The starting design was a nanobody, a single antibody domain of 114 residues, set against a bacterial DUF4258 domain-containing protein. Both chains are numbered sequentially, with no antibody numbering scheme.

Target sequence: MPEVREKIVWSLHAIKKLRIEGLRKKEVETSLKECIIIEDYSMEGRPFPGCLVLGFINSTPVHSVIAIDKDFDRIFVITVYKPSLERWEYDWKTRKKQN

Starting nanobody: DVQLQESGGGLVQAGGSLRLSCAASGSVFSGLISGWWRQAPGKEREFVARIINGESTELADSVKGRFTISIDSAENTLALQMNRLKPEDTAVYYCFAFDYGAYWGQGTQVTVSS

Backbone model:
């Protein structure tokens, strides 16, 4: 029988963020299948390349910070949130300038 | 800011044992990843053992059955018990914790003589 590995592992912080943001774990996971990378956090000193991605649950934008676990071919979900127009332009991909 | 400090490295004969310890200045070992990586001269740093969310343990294939990883929450330490050591286990061993930030120790040398 082929070994089945969990493809998505959630940090405890990200699980807490699901409740705070009123998001469902399965819906966020589905939104990751067709998400787009909007910021790349692959920096020196990290064994897990990371990024901020934009996905949608129906018409609601959702941002997820994820990291790649190359050792086990899976991803980690570090945090999730609904972006606000206070910090993001209407495209949900462009940060507003700080004054 | 969390600081990690390894101890317990040294020179040991093949077949021997060592226990590495990593002390943290803050509470980080209940985060997403707590673990050990190692780097031999001229090679890339490689995964050895880790604990996910303070619960699930994972070991590299090359060390399964020989190494054991554990957290002592009361002492705020991460340990790696290394048994049946082989010369290919020779490396600098690094403690690592990943939650919001990524924190590495400075490393401790393990040398296994044949």
């Amino acid at each position: 029988m082929p070994e089945v590995r969990e493809k998505i592992v959630w940090s405890l912080h990200a699980i807490k963020k699901l409740r705070i943001e009123g998001l469902r774990k399965k819906e966020v996971e589905t939104s990751l299948k067709e998400c787009i990378i909007i910021e790349d956090y692959s920096m020196e000193g990290r064994p897990f390349p990371g990024c901020l991605v934009l996905g949608f649950i129906n018409s609601t934008p959702v941002h997820s910070v994820i990291a790649i676990d190359k050792d086990f071919d899976r991803i980690f979900v570090i945090t999730v949130y609904k972006p606000s127009l206070e910090r993001w332009e209407y495209d949900w991909k462009t940060r507003k300038k700080q004054n | 800011d969390v600081q990690l400090q390894e101890s317990g490295g040294g020179l040991v004969q093949a077949g021997g044992s060592l226990r590495l310890s990593c002390a943290a200045s803050g509470s980080v070992f209940s985060g997403l990843i707590s673990g050990w990586w190692r780097q031999a001269p001229g090679k890339e740093r490689e995964f050895v053992a880790r604990i996910i969310n303070g619960e699930s343990t994972e070991l590299a294939d090359s060390v399964k059955g020989r190494f054991t990883i554990s957290i002592d929450s009361a002492e705020n330490t991460l340990a790696l018990q290394m048994n049946r050591l082989k010369p290919e286990d020779t490396a600098v061993y690094y403690c690592f914790a990943f939650d919001y930030g990524a924190y590495w120790g400075q490393g401790t040398q393990v040398t296994v003589s044949s």

Every structure here was computed, and every effect is a prediction of interface quality, not a measurement.

The nanobody used its framework as well as its three CDR loops. Its W37, F96 and W104 lay against the target's loop at P47 and F48. From CDR1, L32 and I33 both reached the target's strand residue F76. In CDR2, R50 formed salt bridges with the target's D69 and D71, E58 formed one with the target's R74, and N53 hydrogen-bonded to the backbone of the target's W10. In CDR3, F98 rested on the target's F48, A67 and I78, while Y100 hydrogen-bonded to the target's helical H13. Each round mutated the running best, initially this design.

In round 1, predicted binding with L32E+N53W worsened sharply. L32 had lain against the target's S11 and F76, and N53 had touched the target's L12 besides bonding to W10. The variant could not be placed with confidence, so its contacts were unknown. A charge beside an aromatic ring and a bulky indole replacing a small hydrogen-bonding group were both plausible liabilities, but neither was tested alone.

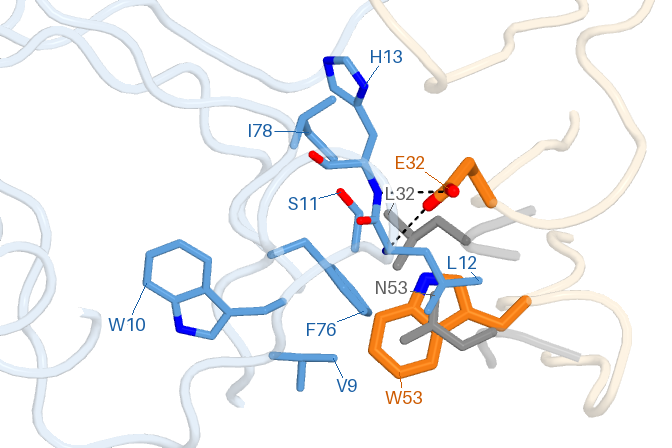
L32E+N53W near the target's W10, S11, L12 and F76, with old side chains in gray, new ones in orange and target residues in blue. These views use one predicted model apiece and draw its polar contacts as dashes; the discussion ignores those that don't recur across predictions.

When it came to F98L+Y100S in round 2, predicted binding stayed about where it was. Leucine only grazed the target's I78, giving up the phenylalanine's contacts with F48 and A67, and serine lost the tyrosine's hold on H13. Evidently these CDR3 rings were dispensable in this setting. The starting design remained the running best.

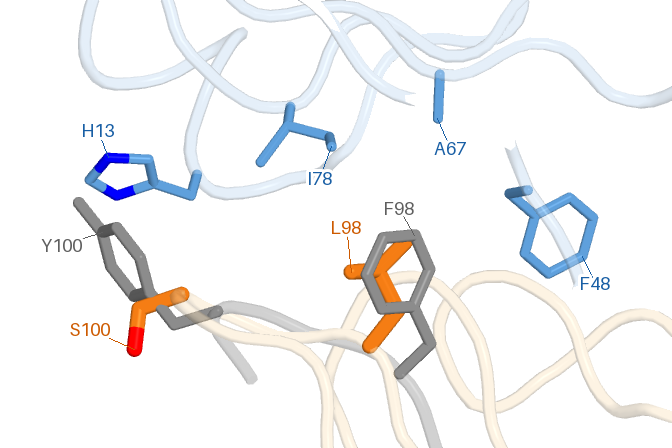
F98L+Y100S with the target's H13, F48, A67 and I78.

In round 3, the predicted affinity of the S30G+G101D variant came out far ahead of the running best. Position 30 in CDR1 just brushed the target's L12 before and after, and position 101 in CDR3 had no stable contact either way. The changes lay elsewhere. The binder's D99 now met the target's S11 and L12 and hydrogen-bonded to the L12 backbone, while the binder's N53 left L12, its F98 left A67, and its Y100 lost the bond to H13. Moving a flexible glycine from one loop to another may have let the loops settle differently, though neither mutation could be credited alone. Both were carried forward.

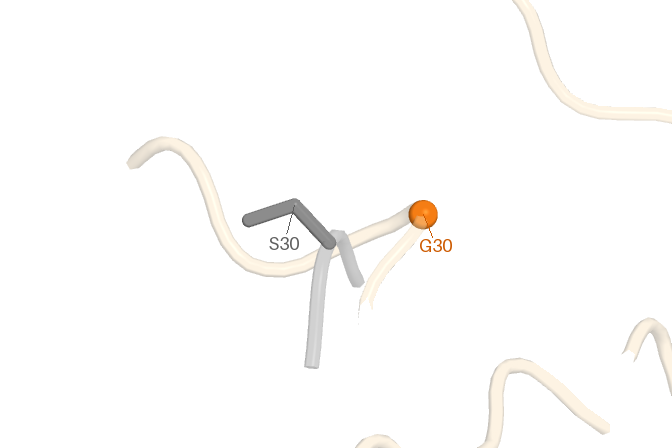
S30G, with no target residue near enough to be drawn.

The I33Y variant of round 4 was predicted to be a weaker binder than the running best. Isoleucine had spanned the target's F48 and F76, whereas tyrosine kept only F48. The binder's F98 also lost F48, and its F47 lost the target's D71. The larger ring probably fitted poorly between the two phenylalanines and displaced its neighbors.

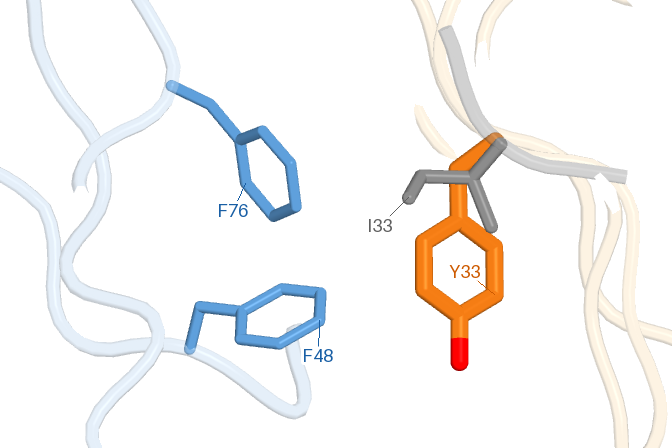
I33Y beside the target's F48 and F76.

The R50S variant of round 5 was expected to lose much of its affinity. Arginine had paired with the target's D69 and D71 and rested against F72. Serine, short and neutral, made no lasting contact, and the binder's F47 again parted from D71. The two acids were left without their positive partner, a likely cause of the drop.

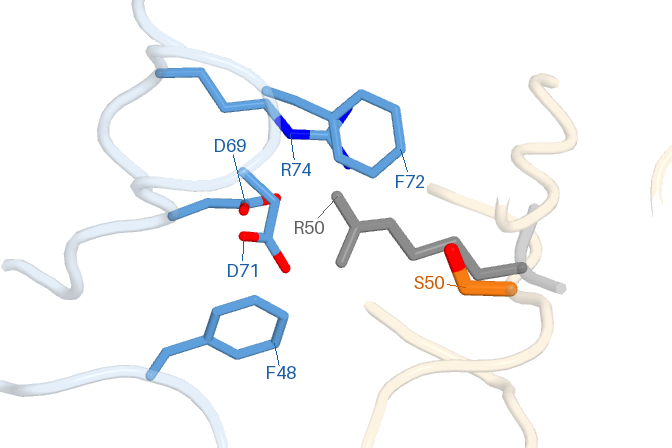
R50S with the target's F48, D69, D71, F72 and R74.

In round 6, predicted binding with Y100R held. Tyrosine in the running best touched the target's H13 and T79, and arginine kept only H13. The binder's D99 lost its contacts with S11 and L12, while its N53 regained L12. This edge of the interface seemed able to rearrange at little cost, and the mutation was not kept.

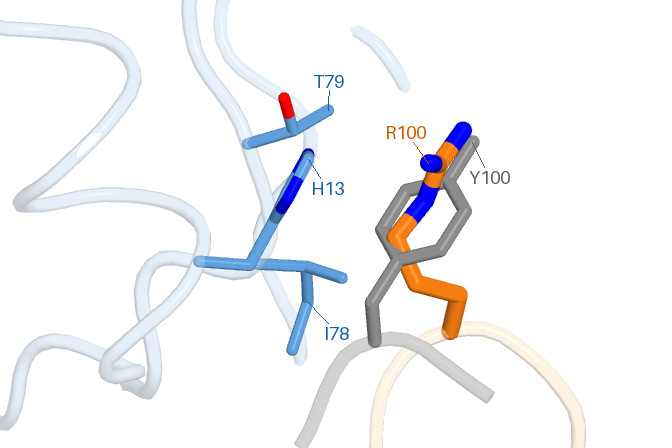
Y100R near the target's H13, I78 and T79.

As for Y100I in round 7, computed binding again stayed level. Isoleucine also kept the target's H13 without T79, with the same shifts at the binder's D99 and N53. Since aromatic, basic and aliphatic side chains performed alike, position 100 appeared to need no single chemistry. Tyrosine stayed.

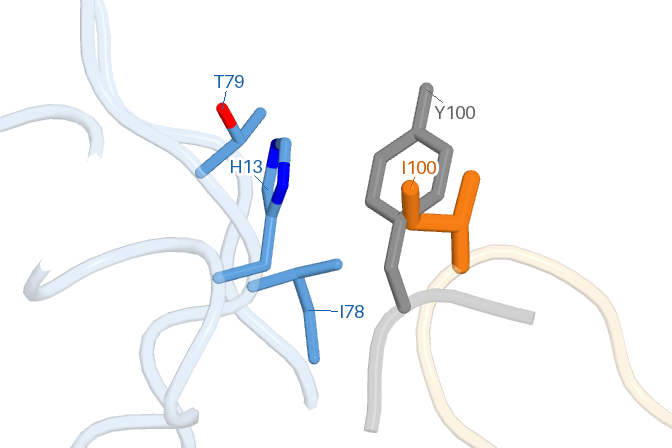
Y100I near the target's H13, I78 and T79.

In round 8, the modelled affinity of the E58D variant came out even with the running best. Aspartate, one methylene shorter, preserved the salt bridge to the target's R74 and the contact with F72, and still lay near the like-charged D69. The binder's F47 lost D71 without evident cost. Either acid seemed to serve, and glutamate was retained.

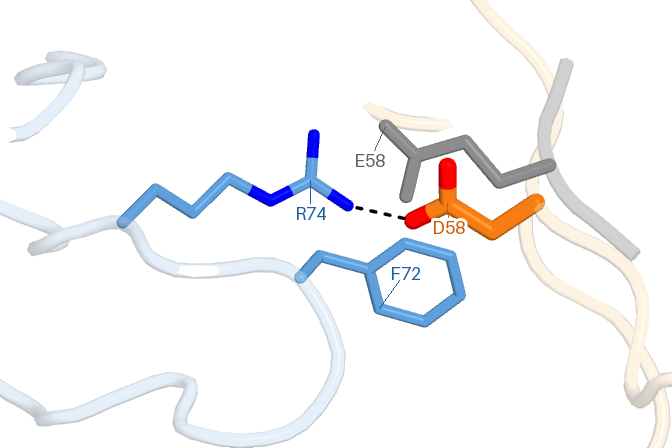
E58D beside the target's F72 and R74.

The E58R variant of round 9 was predicted to be a much weaker binder than the running best. Reversing the charge replaced the salt bridge with a positive group close to the target's R74, and the F72 contact disappeared. Farther away, the binder's N53 lost its bond to W10 and its F98 left F48. Together with E58D, this suggested that charge mattered more here than exact length.

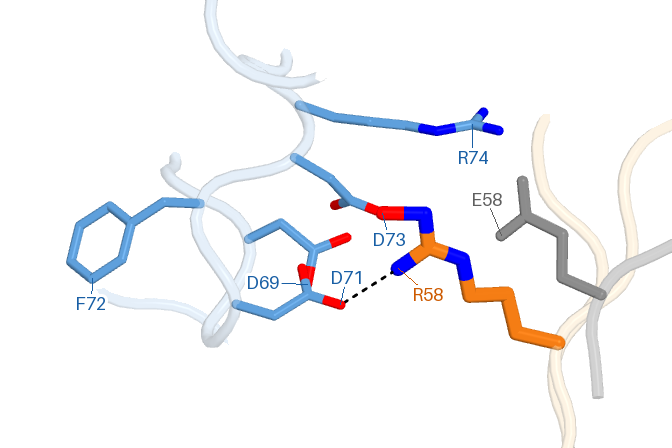
E58R among the target's D69, D71, F72 and R74.

The R50G variant of round 10 was expected to shed a great deal of affinity. With no side chain, position 50 lost both salt bridges and the target's F72, and the binder's E58 came off F72 too. Contacts gained with the target's L12, A67 and R46 did not compensate. As with serine, the likeliest explanation was that nothing replaced arginine's reach and charge.

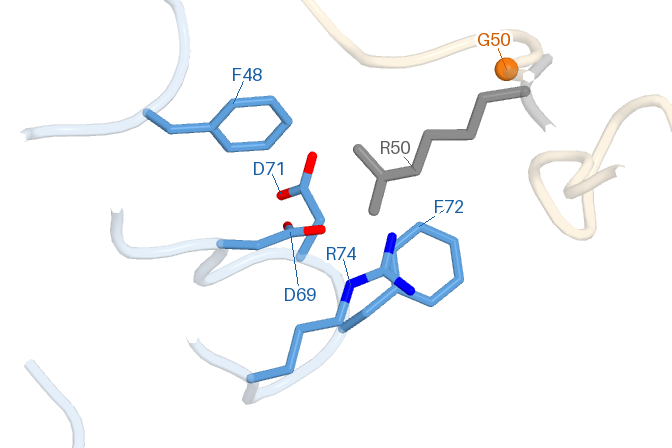
R50G with the target's F48, D69, D71, F72 and R74.

In round 11, predicted binding with F98M improved. Phenylalanine had touched the target's F48 and I78, and methionine kept just F48, so the contacts alone did not explain the gain. A flexible, unbranched hydrophobic chain may have fitted this surface more comfortably than a rigid ring. F98M joined S30G+G101D in the running best.

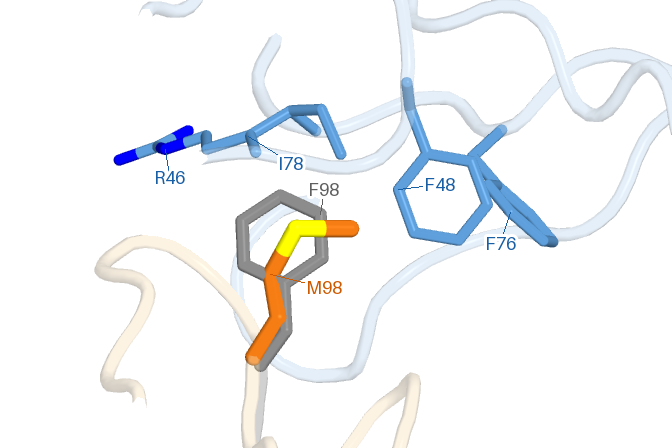
F98M with the target's R46, F48, F76 and I78.

When it came to I52V in round 12, predicted binding got better. By then this CDR2 isoleucine only skimmed the target's V9 and R74, and valine did the same. The new contact belonged to the binder's R50, which now also lay against the target's F48. Removing one carbon may have given the neighboring side chains room to settle. I52V was carried forward.

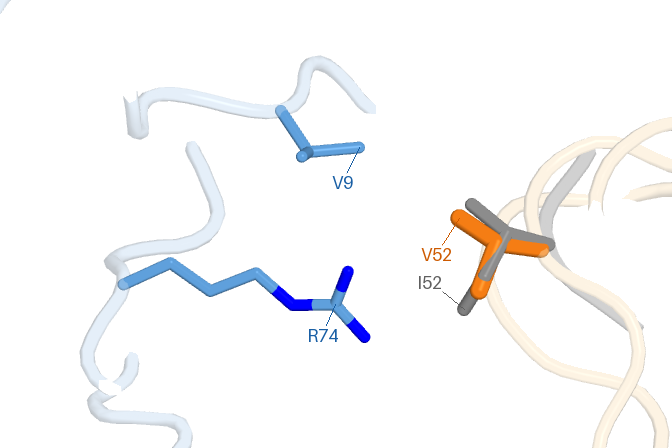
I52V near the target's V9 and R74.

In round 13, the computed affinity of the D99S+Y100E variant came out far behind the running best. D99 had been nestled against the target's S11 and L12, hydrogen-bonding to the backbone of both L12 and H13. Serine merely brushed I78. Glutamate at 100 hydrogen-bonded to H13 but lacked the tyrosine's T79 contact. Losing the aspartate's backbone bonds was a plausible cause, although the paired change left the blame uncertain.

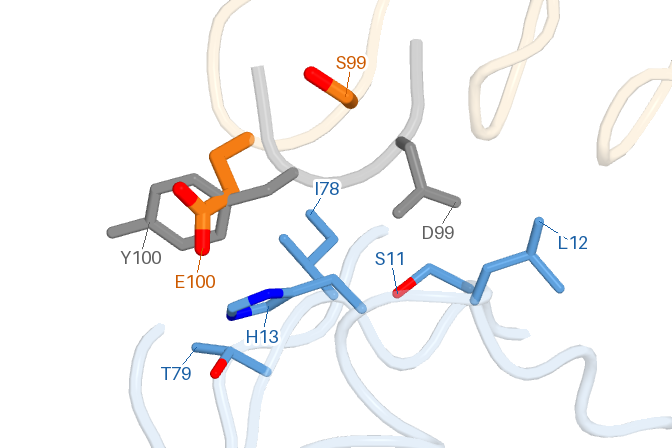
D99S+Y100E with the target's S11, L12, H13, I78 and T79.

The A102Y variant of round 14 was predicted to bind about as well as the running best. Alanine in CDR3 had hardly reached the target's R46, and tyrosine lay properly against it. An added contact with a flexible loop side chain need not bring a net benefit, and alanine stayed.

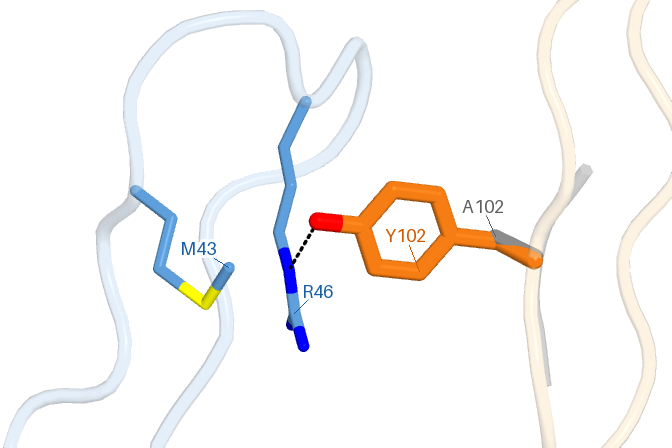
A102Y near the target's M43 and R46.

The D99E variant of round 15 was expected to lose affinity. Glutamate kept the backbone hydrogen bonds to the target's L12 and H13, but lay against H13 in place of S11 and L12. Backbone NH groups at the start of a helix commonly welcome a carboxylate, and the shorter aspartate probably delivered one with a snugger fit.

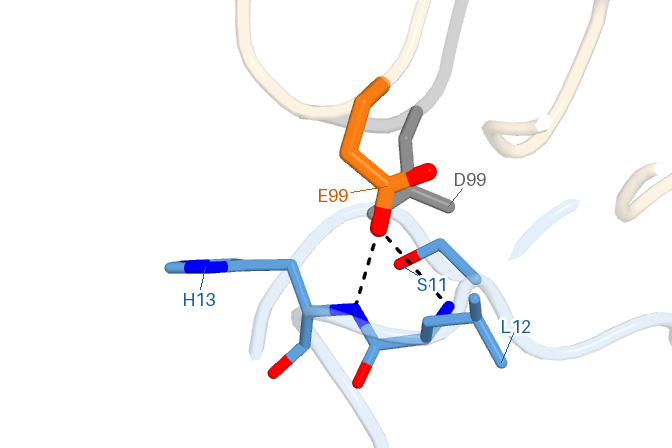
D99E beside the target's S11, L12 and H13.

In round 16, predicted binding with D101W held. Neither aspartate nor tryptophan made a stable contact with the target. The acid at 101 therefore seemed unnecessary in this background, though that did not settle which mutation had mattered in round 3. D101 was retained.

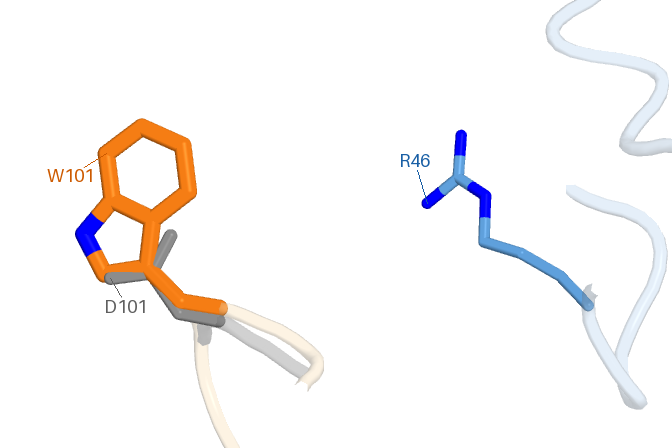
D101W near the target's R46.

As for G30T+Y100Q in round 17, modelled binding got much worse. Threonine lost the glycine's light touch on the target's L12, glutamine kept H13 but not T79, and the binder's D99 came away from S11 and L12. Y100R and Y100I had caused the same D99 losses without penalty, so those did not account for the result. Suspicion fell on replacing a flexible glycine with a branched residue, but G30T was not tested alone.

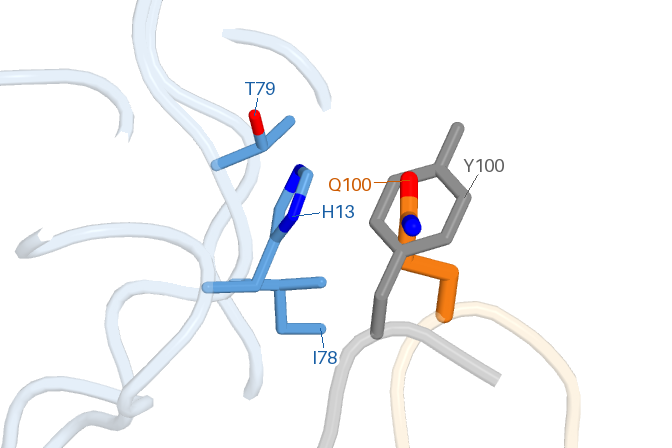
Y100Q near the target's H13, I78 and T79.

In round 18, the predicted affinity of the D99R variant came out far behind the running best. Arginine gave up all of the aspartate's contacts with the target's S11, L12 and H13 and only grazed I78. The binder's N53 returned to L12 and its Y100 bonded to H13, without making up the loss. A long, positive side chain presumably could not stand in for an acceptor of backbone hydrogen bonds.

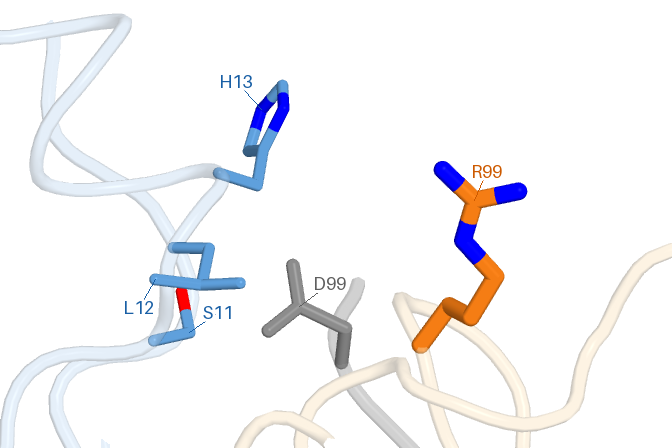
D99R with the target's S11, L12 and H13.

The best design overall was the one reached in round 12, carrying S30G+I52V+F98M+G101D. It was predicted to bind far better than the start, with a confidently modelled interface.

Final nanobody: DVQLQESGGGLVQAGGSLRLSCAASGSVFGGLISGWWRQAPGKEREFVARIVNGESTELADSVKGRFTISIDSAENTLALQMNRLKPEDTAVYYCFAMDYDAYWGQGTQVTVSS

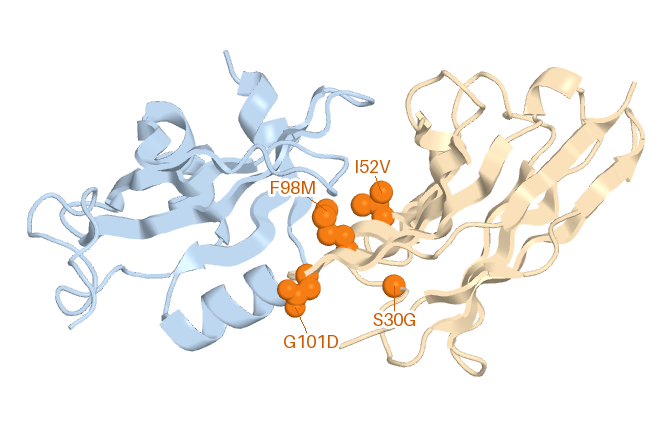
The whole final complex, with the target in pale blue, the binder in pale orange and side chains that differ from the start as orange spheres.

For this target, the predictions favored a hydrophobic center flanked by well-matched polar groups. In the final model, the target's P47, F48 and F76 were covered by the binder's L32, I33, W37, F96, M98 and W104, although the framework tryptophans and F96 were never varied. Isoleucine was preferred to tyrosine at 33, methionine to phenylalanine at 98, and valine to isoleucine at nearby 52. On one flank, the models favored arginine at 50 for the target's D69 and D71, and either acid at 58 for its R74. On the other, they favored aspartate at 99 against the backbone of the target's L12 and H13.

Binder positions 100, 101 and 102 each tolerated substitution without a predicted gain. Glycine at 30 and the original L32 and N53 looked worth keeping, on the weaker evidence of paired mutations. What the predictions argued against most clearly was shrinking R50, putting a positive charge at 58 or 99, lengthening D99, and crowding position 33 with a ring.